How does a small protein hold on to a surface where greasy and charged side chains lie side by side? Here, leucines share a set of strands with glutamate, arginine and asparagine, and a binder has to cover the hydrocarbon while accommodating its polar neighbours. The target is the DUF1425 domain of a putative periplasmic lipoprotein from Campylobacter.

The target sequence: MKKLAMFLICAMLFGCAGNSDIVLGDNGYNSNLVSLEAIDRDIVQGINHRFNDLGLLEFQVILKSNSEMDVAYKVIWLDESGFELRNSIDESYKVLRLNANRQISINKLAQDKRAKSFKIYLTTKGL

The starting 63-residue minibinder: QPELLSDEEYAKLYVARIKRNAGEGLSFTASFSSRTRRLIRRLLQEEYGIDADAIDFDDEDDD

Predicted structure:
Amino acid sequence: MKKLAMFLICAMLFGCAGNSDIVLGDNGYNSNLVSLEAIDRDIVQGINHRFNDLGLLEFQVILKSNSEMDVAYKVIWLDESGFELRNSIDESYKVLRLNANRQISINKLAQDKRAKSFKIYLTTKGL
Amino acid sequence: QPELLSDEEYAKLYVARIKRNAGEGLSFTASFSSRTRRLIRRLLQEEYGIDADAIDFDDEDDD
Repeated sequence: MKKLAMFLICAMLFGCAGNSDIVLGDNGYNSNLVSLEAIDRDIVQGINHRFNDLGLLEFQVILKSNSEMDVAYKVIWLDESGFELRNSIDESYKVLRLNANRQISINKLAQDKRAKSFKIYLTTKGL
Repeated sequence: QPELLSDEEYAKLYVARIKRNAGEGLSFTASFSSRTRRLIRRLLQEEYGIDADAIDFDDEDDD
């Protein structure tokens, strides 16, 4: 019950008016949405998310590094209850090259209407 | 209405998102299945008259 009530509060924040403008802390780094390993959190410039007119979740993670580097990222889609919705495209890390001082974004659109939230993992470990 | 979009419906929605973002001049990346990538490229070329080479897909991670 306590965990369910906490979960409902988080869901209300995401589902508050269905509005992607809801911010769950620091836009550049939000531990509910972004997990960083061996990577400077300043590289994450911002995170935008919304539900489109069909109720599909879309999000954008904006990255910028002062130096050329590779970053591996993985996206996890979560259902209304916070359980993971797996698919073969998003189950593995993808490697992205960051050019020095050039902004780039990771742009995702959910294919499954059950996706109500997401988490993105960023790492340089093992690169 | 189905919970999971077909690859064709998904590709159409993503193309609409690409058209919206292209006016902003931002670089971006995304990963798709090979089928979805082919559908997106076809839609850009055949239905919308958009140069598919203007979009940089990250194709190396599947198939």

Plausible as they may seem, the structures and binding effects that follow are all computed, and none is measured.

The binder begins with its opening loop along target residues 111 to 114. Its first helix crosses the target's Leu54, Glu58 and Leu109, and the next loop pairs with the backbone of the target's Ser105 and Asn107. Every swap is made in the binder, and each design is compared with the best so far, the incumbent.

## Design 1: position 4

Changing leucine 4 to isoleucine comes out ahead in the prediction, and we carry it forward. Leucine touches the target's Gln111 and Asp112, whereas isoleucine keeps only Asp112. The binder resettles, and its Glu3 gains a salt bridge to target Arg114. Branching closer to the backbone may favour an extended shape in this loop.

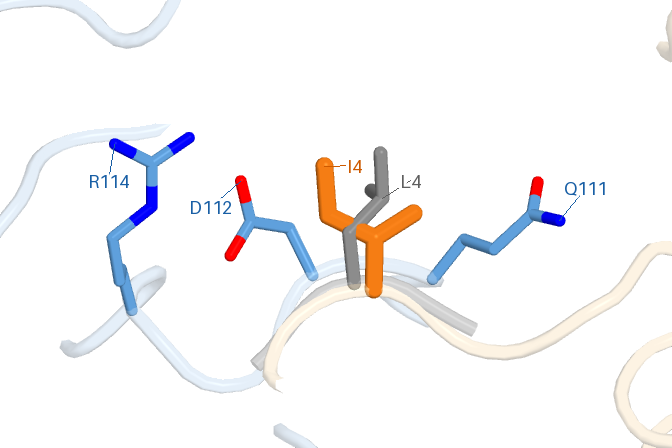
Leucine 4 to isoleucine beside target Gln111, Asp112 and Arg114, with the old side chain gray, the new one orange and target residues blue. Each close-up shows one of several predicted models, with close polar atoms joined by dashes; only those that persist from model to model count as bonds in the text.

## Design 2: positions 26 and 57

With leucine 26 to valine and phenylalanine 57 to glutamine, the design comes out behind in the prediction. Leu26 rests against target Gln103, while Phe57 has no lasting hold on the target. The variant cannot be placed reliably, so we cannot say which swap matters.

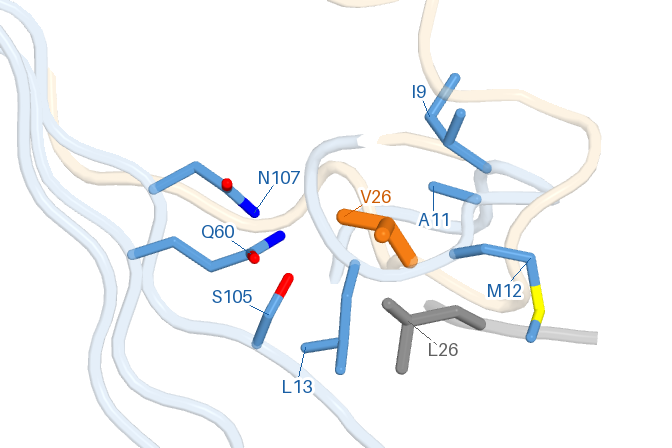
Leucine 26 to valine, overlaid on the earlier pose, near target Gln60, Ser105 and Asn107.

## Design 3: positions 3 and 57

Glutamate 3 to glutamine, paired with phenylalanine 57 to arginine, falls behind in the prediction. Glutamine keeps the backbone hydrogen bond to target Lys113 but gives up the salt bridge to Arg114. That loss may count, although both designs that replace Phe57 suffer, so an effect away from the interface is also possible.

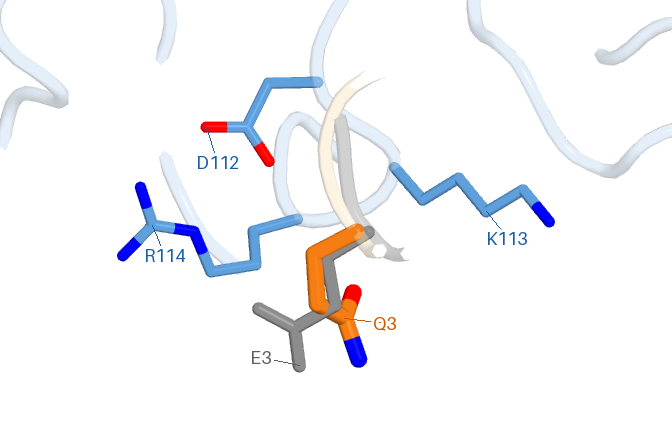
Glutamate 3 to glutamine beside target Asp112, Lys113 and Arg114.

## Design 4: positions 23 and 26

Glycine 23 to aspartate and leucine 26 to arginine come out level in the prediction, so the incumbent stays. The originals graze target residues 10 to 12 and touch Gln103, respectively, and neither replacement finds a regular partner. Binder Arg20 also loses its salt bridge to target Glu58. The contacts don't explain the tie.

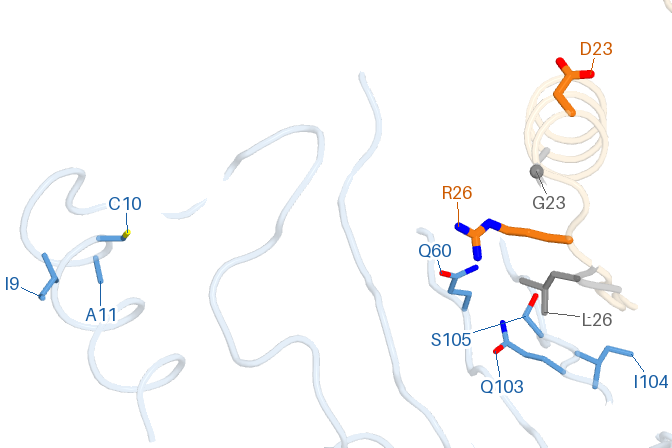
Glycine 23 to aspartate and leucine 26 to arginine, near target Cys10, Ala11 and Gln103.

## Design 5: position 17

Arginine 17 to methionine moves ahead in the prediction and becomes the incumbent. Arginine, on the first helix, forms a salt bridge to target Glu58 and hydrogen bonds to the target backbone. Methionine trades these for close contact with the target's Glu58, Asn107, Lys108 and Leu109, and binder Asn21 gains a hydrogen bond to Asn107. Partly burying a charge means shedding water, so a nonpolar side chain may be the cheaper occupant.

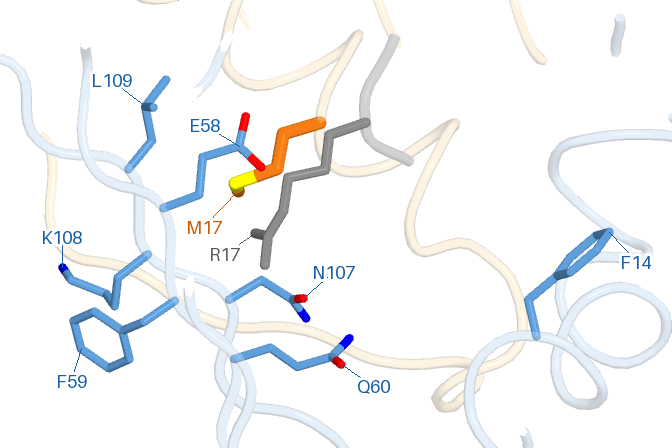
Arginine 17 to methionine among target Glu58, Asn107, Lys108 and Leu109.

## Design 6: positions 17 and 50

Next come methionine 17 to isoleucine and isoleucine 50 to lysine, which come out ahead in the prediction and are both kept. Isoleucine 17 touches only the target's Glu58 and Leu109, while binder Thr29 recovers a backbone hydrogen bond to target Asn107. Position 50, in the third helix, stays clear of the target. A compact side chain at 17 may seat the binder better, though this pair cannot settle that.

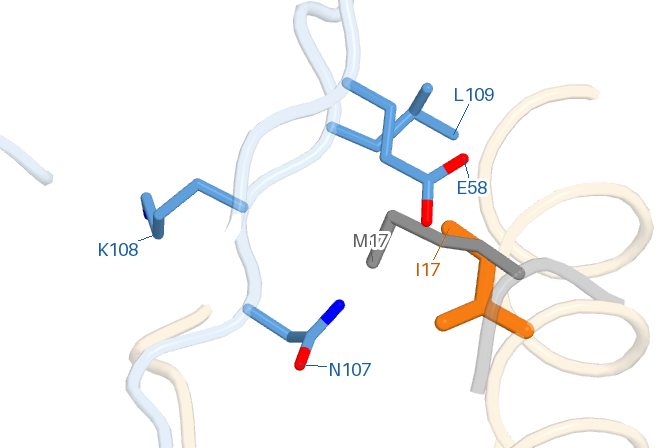
Methionine 17 to isoleucine beside target Glu58, Asn107 and Leu109.

## Design 7: positions 30 and 31

The prediction puts alanine 30 to valine with serine 31 to tyrosine behind. Valine loses alanine's faint contacts, and tyrosine still meets target Lys94 but drops a backbone hydrogen bond to Lys108. Binder Thr29 also unpairs from target Asn107, suggesting that the added bulk disturbs this loop.

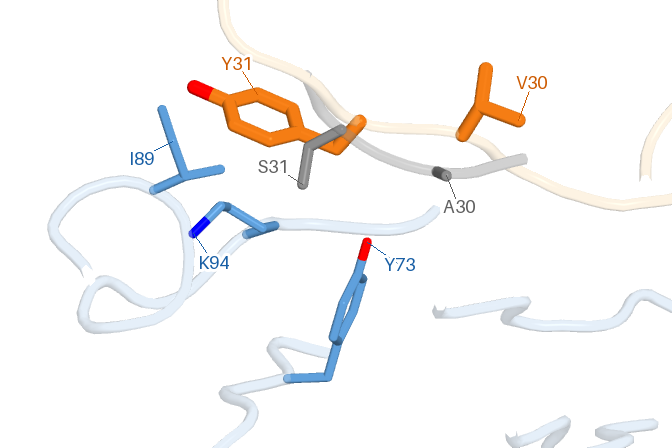
Alanine 30 to valine and serine 31 to tyrosine near target Tyr73, Ile89 and Lys94, with the old binder overlaid on the new pose.

## Design 8: positions 5 and 13

Leucine 5 to isoleucine plus leucine 13 to glutamate draws level in the prediction and is not kept. Isoleucine 5 lets go of target Lys113 but preserves the contact with Leu56 and the backbone bonds to Gln111. Glutamate 13 still lies against target Leu54 and adds a hydrogen bond to Asn52. Both may be neutral, or they may cancel.

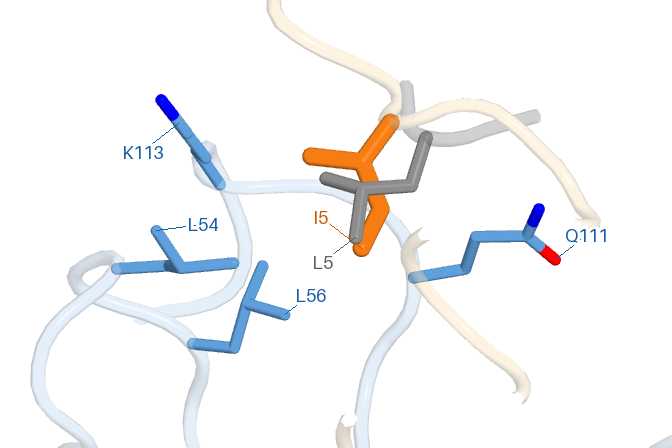
Leucine 5 to isoleucine among target Leu54, Leu56, Gln111 and Lys113.

## Design 9: positions 5 and 17

Combining leucine 5 to aspartate with isoleucine 17 to leucine lands far behind in the prediction. Aspartate abandons the target's Leu56 and Gln111, and the neighbouring loop residues lose contacts too. A carboxylate is a poor match for a leucine surface, but leucine 17 also misses target Leu109, so either swap could contribute.

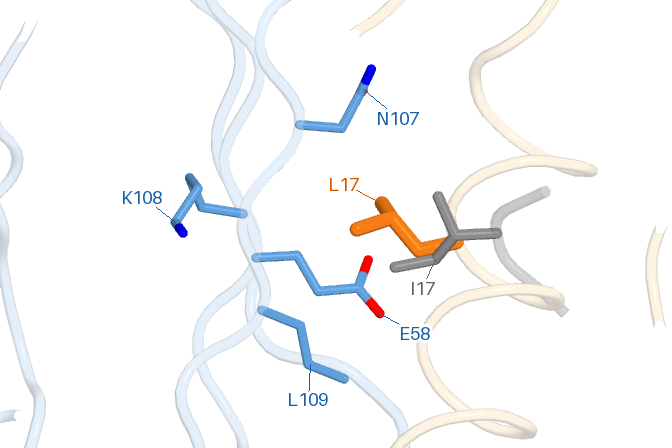
Isoleucine 17 to leucine beside target Glu58, Asn107 and Leu109.

## Design 10: position 17

Taking isoleucine 17 to methionine again comes out behind in the prediction. Methionine regains the target's Asn107 and Lys108, so touching more residues is no guarantee of a better design. Because binder Lys50 stays, this isolates the preference for isoleucine, perhaps because a less flexible side chain gives up less freedom on binding.

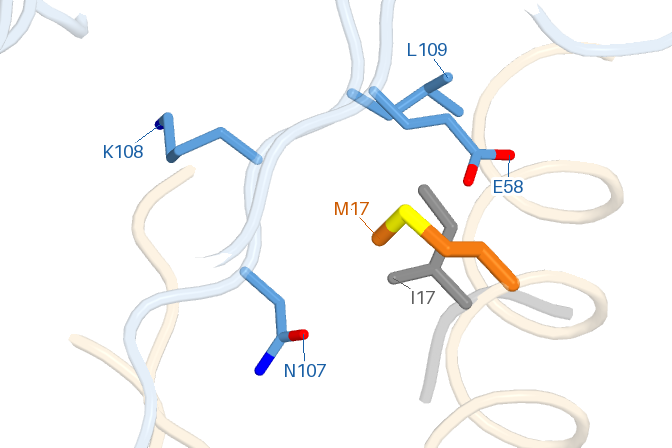
Isoleucine 17 to methionine near target Glu58, Asn107, Lys108 and Leu109, with the old binder overlaid on the new pose.

## Design 11: positions 10 and 24

Tyrosine 10 to lysine and glutamate 24 to glutamine leave the design far behind in the prediction, without a trustworthy binding arrangement. Tyr10 covers the target's Leu109, Ala110 and Gln111 and hydrogen bonds to the Leu109 backbone, whereas Glu24 has no regular partner. Losing the ring is the likelier cause, though it is not tested alone.

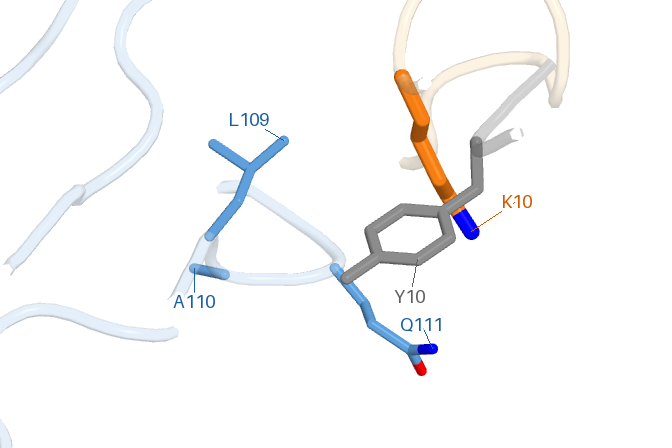
Tyrosine 10 to lysine beside target Leu109, Ala110 and Gln111.

## Design 12: positions 5 and 13

For leucine 5 to isoleucine with leucine 13 to isoleucine, the prediction is about even, and the incumbent holds. Position 5 again keeps the target's Leu56 and Gln111, and position 13 adds Leu109 to its contact with Leu54. Both sites seem to tolerate a differently shaped hydrocarbon.

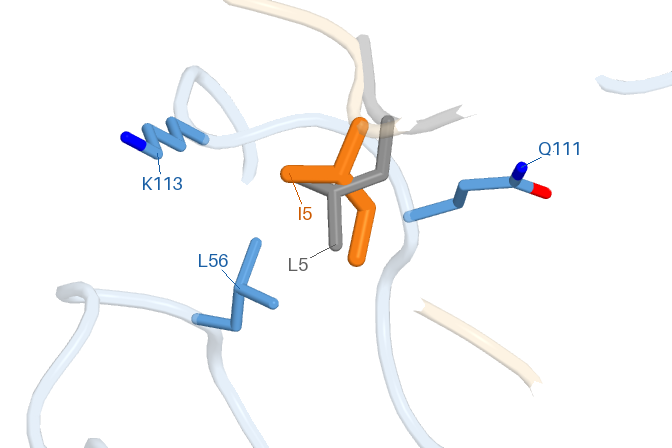
Leucine 5 to isoleucine beside target Leu56, Gln111 and Lys113.

## Design 13: position 20

On its own, arginine 20 to isoleucine drops far behind in the prediction. Arg20 forms a salt bridge to target Glu58, despite the like charge of target Arg50 nearby, and the variant has no dependable placement. With position 17 now nonpolar, Glu58 may rely on this remaining positive partner.

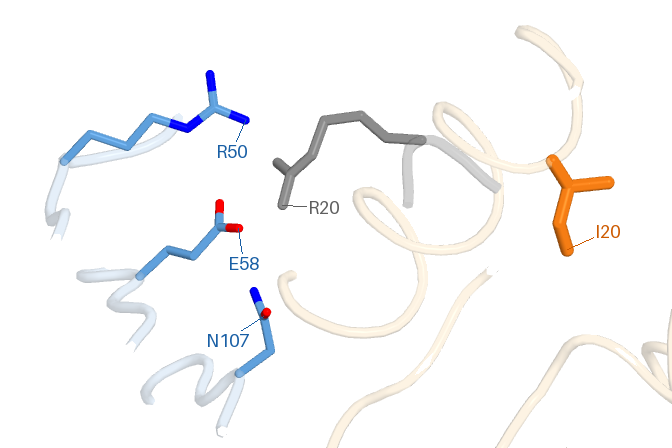
Arginine 20 to isoleucine, overlaid on the earlier pose, near target Arg50, Glu58 and Asn107.

## Design 14: position 17

Isoleucine 17 to asparagine comes out far behind in the prediction. Asparagine hydrogen bonds to target Glu58 but leaves Leu109, and binder Asn21 loses its bond to target Asn107. As with arginine here, a polar link to Glu58 appears to be worth less than nonpolar cover.

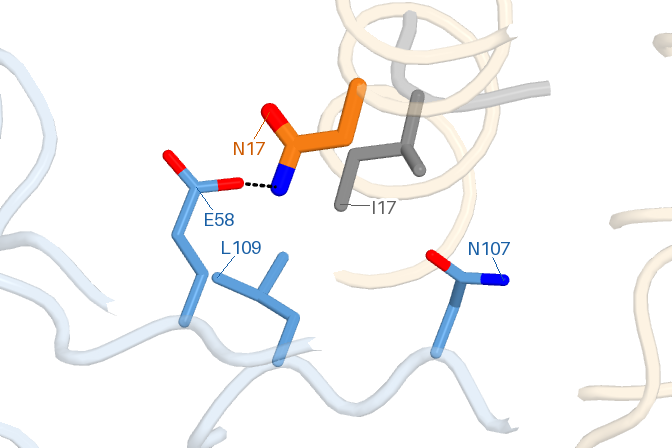
Isoleucine 17 to asparagine beside target Glu58, Asn107 and Leu109.

## Design 15: position 31

Serine 31 to tyrosine, this time alone, finishes behind in the prediction. Tyrosine keeps the target's Lys94 and Lys108 and even reaches Ile89, but farther away binder Leu5 loses target Lys113 and binder Tyr10 loses target Ala110. The local contacts don't account for the setback, though the swap suffices without valine 30.

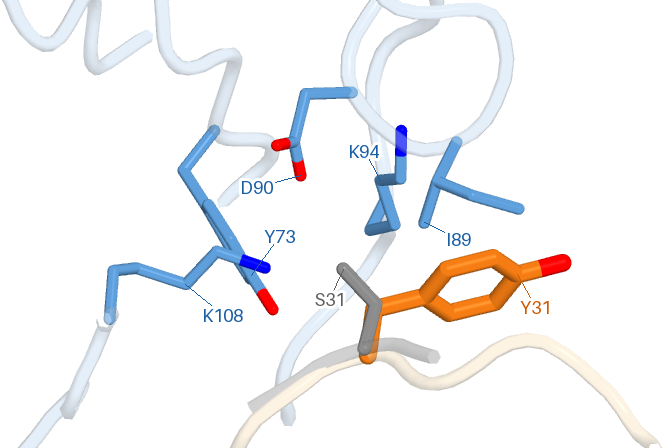
Serine 31 to tyrosine among target Ile89, Asp90, Lys94 and Lys108.

## Design 16: positions 4 and 7

Isoleucine 4 to leucine, together with aspartate 7 to glutamate, ends up far behind in the prediction. Leucine still touches target Asp112, but glutamate loses aspartate's hydrogen bond to Gln111. The extra methylene may misplace the carboxylate, although the design also undoes our earlier gain at position 4.

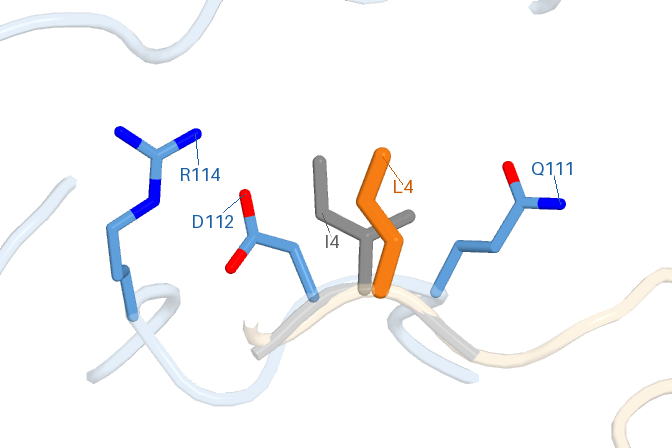
Isoleucine 4 to leucine beside target Gln111, Asp112 and Arg114.

## Design 17: positions 17 and 20

The prediction places isoleucine 17 to alanine with arginine 20 to lysine far behind. Alanine only brushes target Glu58 and cannot reach Leu109. Lysine keeps the positive charge, yet lies against target Arg50 with no salt bridge to Glu58. Both interactions with Glu58 fade together, so neither swap can be singled out.

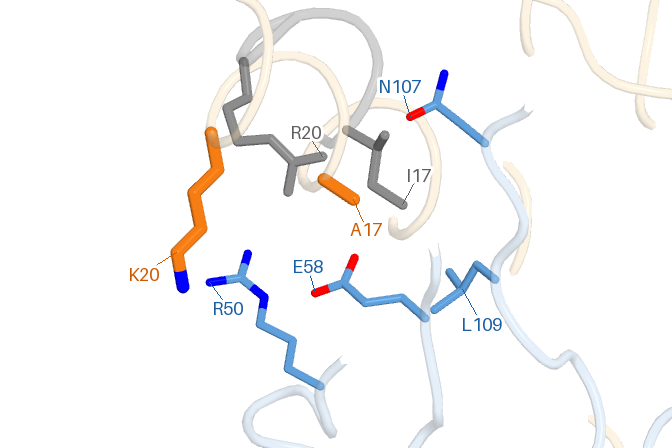
Isoleucine 17 to alanine and arginine 20 to lysine, near target Arg50, Glu58 and Leu109.

## Design 18: positions 13 and 58

Leucine 13 to glutamate with aspartate 58 to alanine comes out ahead in the prediction, and both swaps stay. Glutamate hydrogen bonds to target Asn52 while its carbon stem extends the Leu54 contact to Leu56. Binder position 58 engages the target in neither form. Since glutamate 13 only tied when paired with isoleucine 5, the credit belongs to this combination.

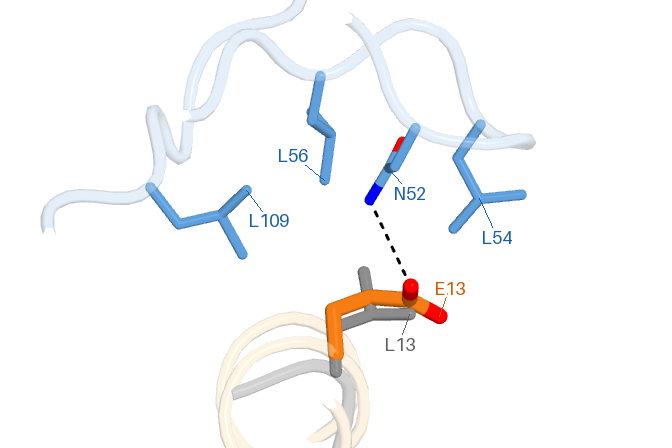
Leucine 13 to glutamate among target Asn52, Leu54, Leu56 and Leu109.

That last design is the best overall, far ahead of the start in the prediction and with a confidently modelled interface. It carries Ile4, Glu13, Ile17, Lys50 and Ala58.

The final sequence: QPEILSDEEYAKEYVAIIKRNAGEGLSFTASFSSRTRRLIRRLLQEEYGKDADAIDFADEDDD

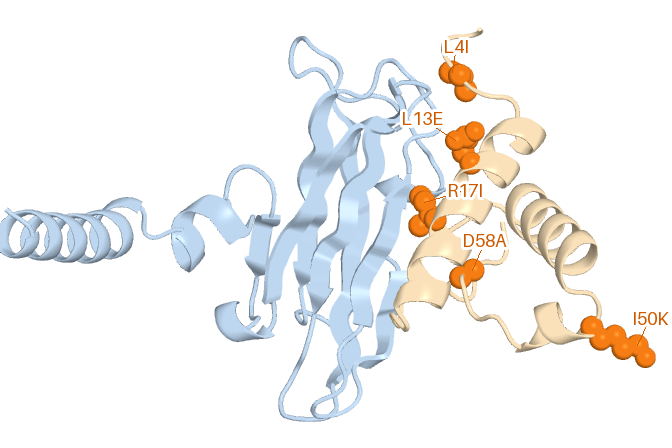
The final complex, with the target pale blue, the binder pale orange and side chains that differ from the start as orange spheres.

So what does this target want? The clearest preferences lie along the binder's first helix. The predictions favour isoleucine at 17, covering the target's Glu58 and Leu109, with arginine at 20 supplying Glu58's countercharge. With less certainty, since these swaps come in pairs, they favour tyrosine at 10 over target Leu109, aspartate at 7 for target Gln111, and glutamate at 13 between target Asn52 and the neighbouring leucines.

In the opening loop, they favour isoleucine at 4 and a branched hydrocarbon at 5 against target Leu56. In the following loop, the favoured design pairs its backbone with the target's Ser105 and Asn107 and keeps a small serine at 31.

The predictions argue against a polar side chain at 17, a hydrocarbon replacing Arg20 and a bulky tyrosine at 31, and they cast doubt on a carboxylate at 5. Around target Glu58, they favour dividing the work, with one side chain providing nonpolar cover and another, a helical turn away, providing the charge.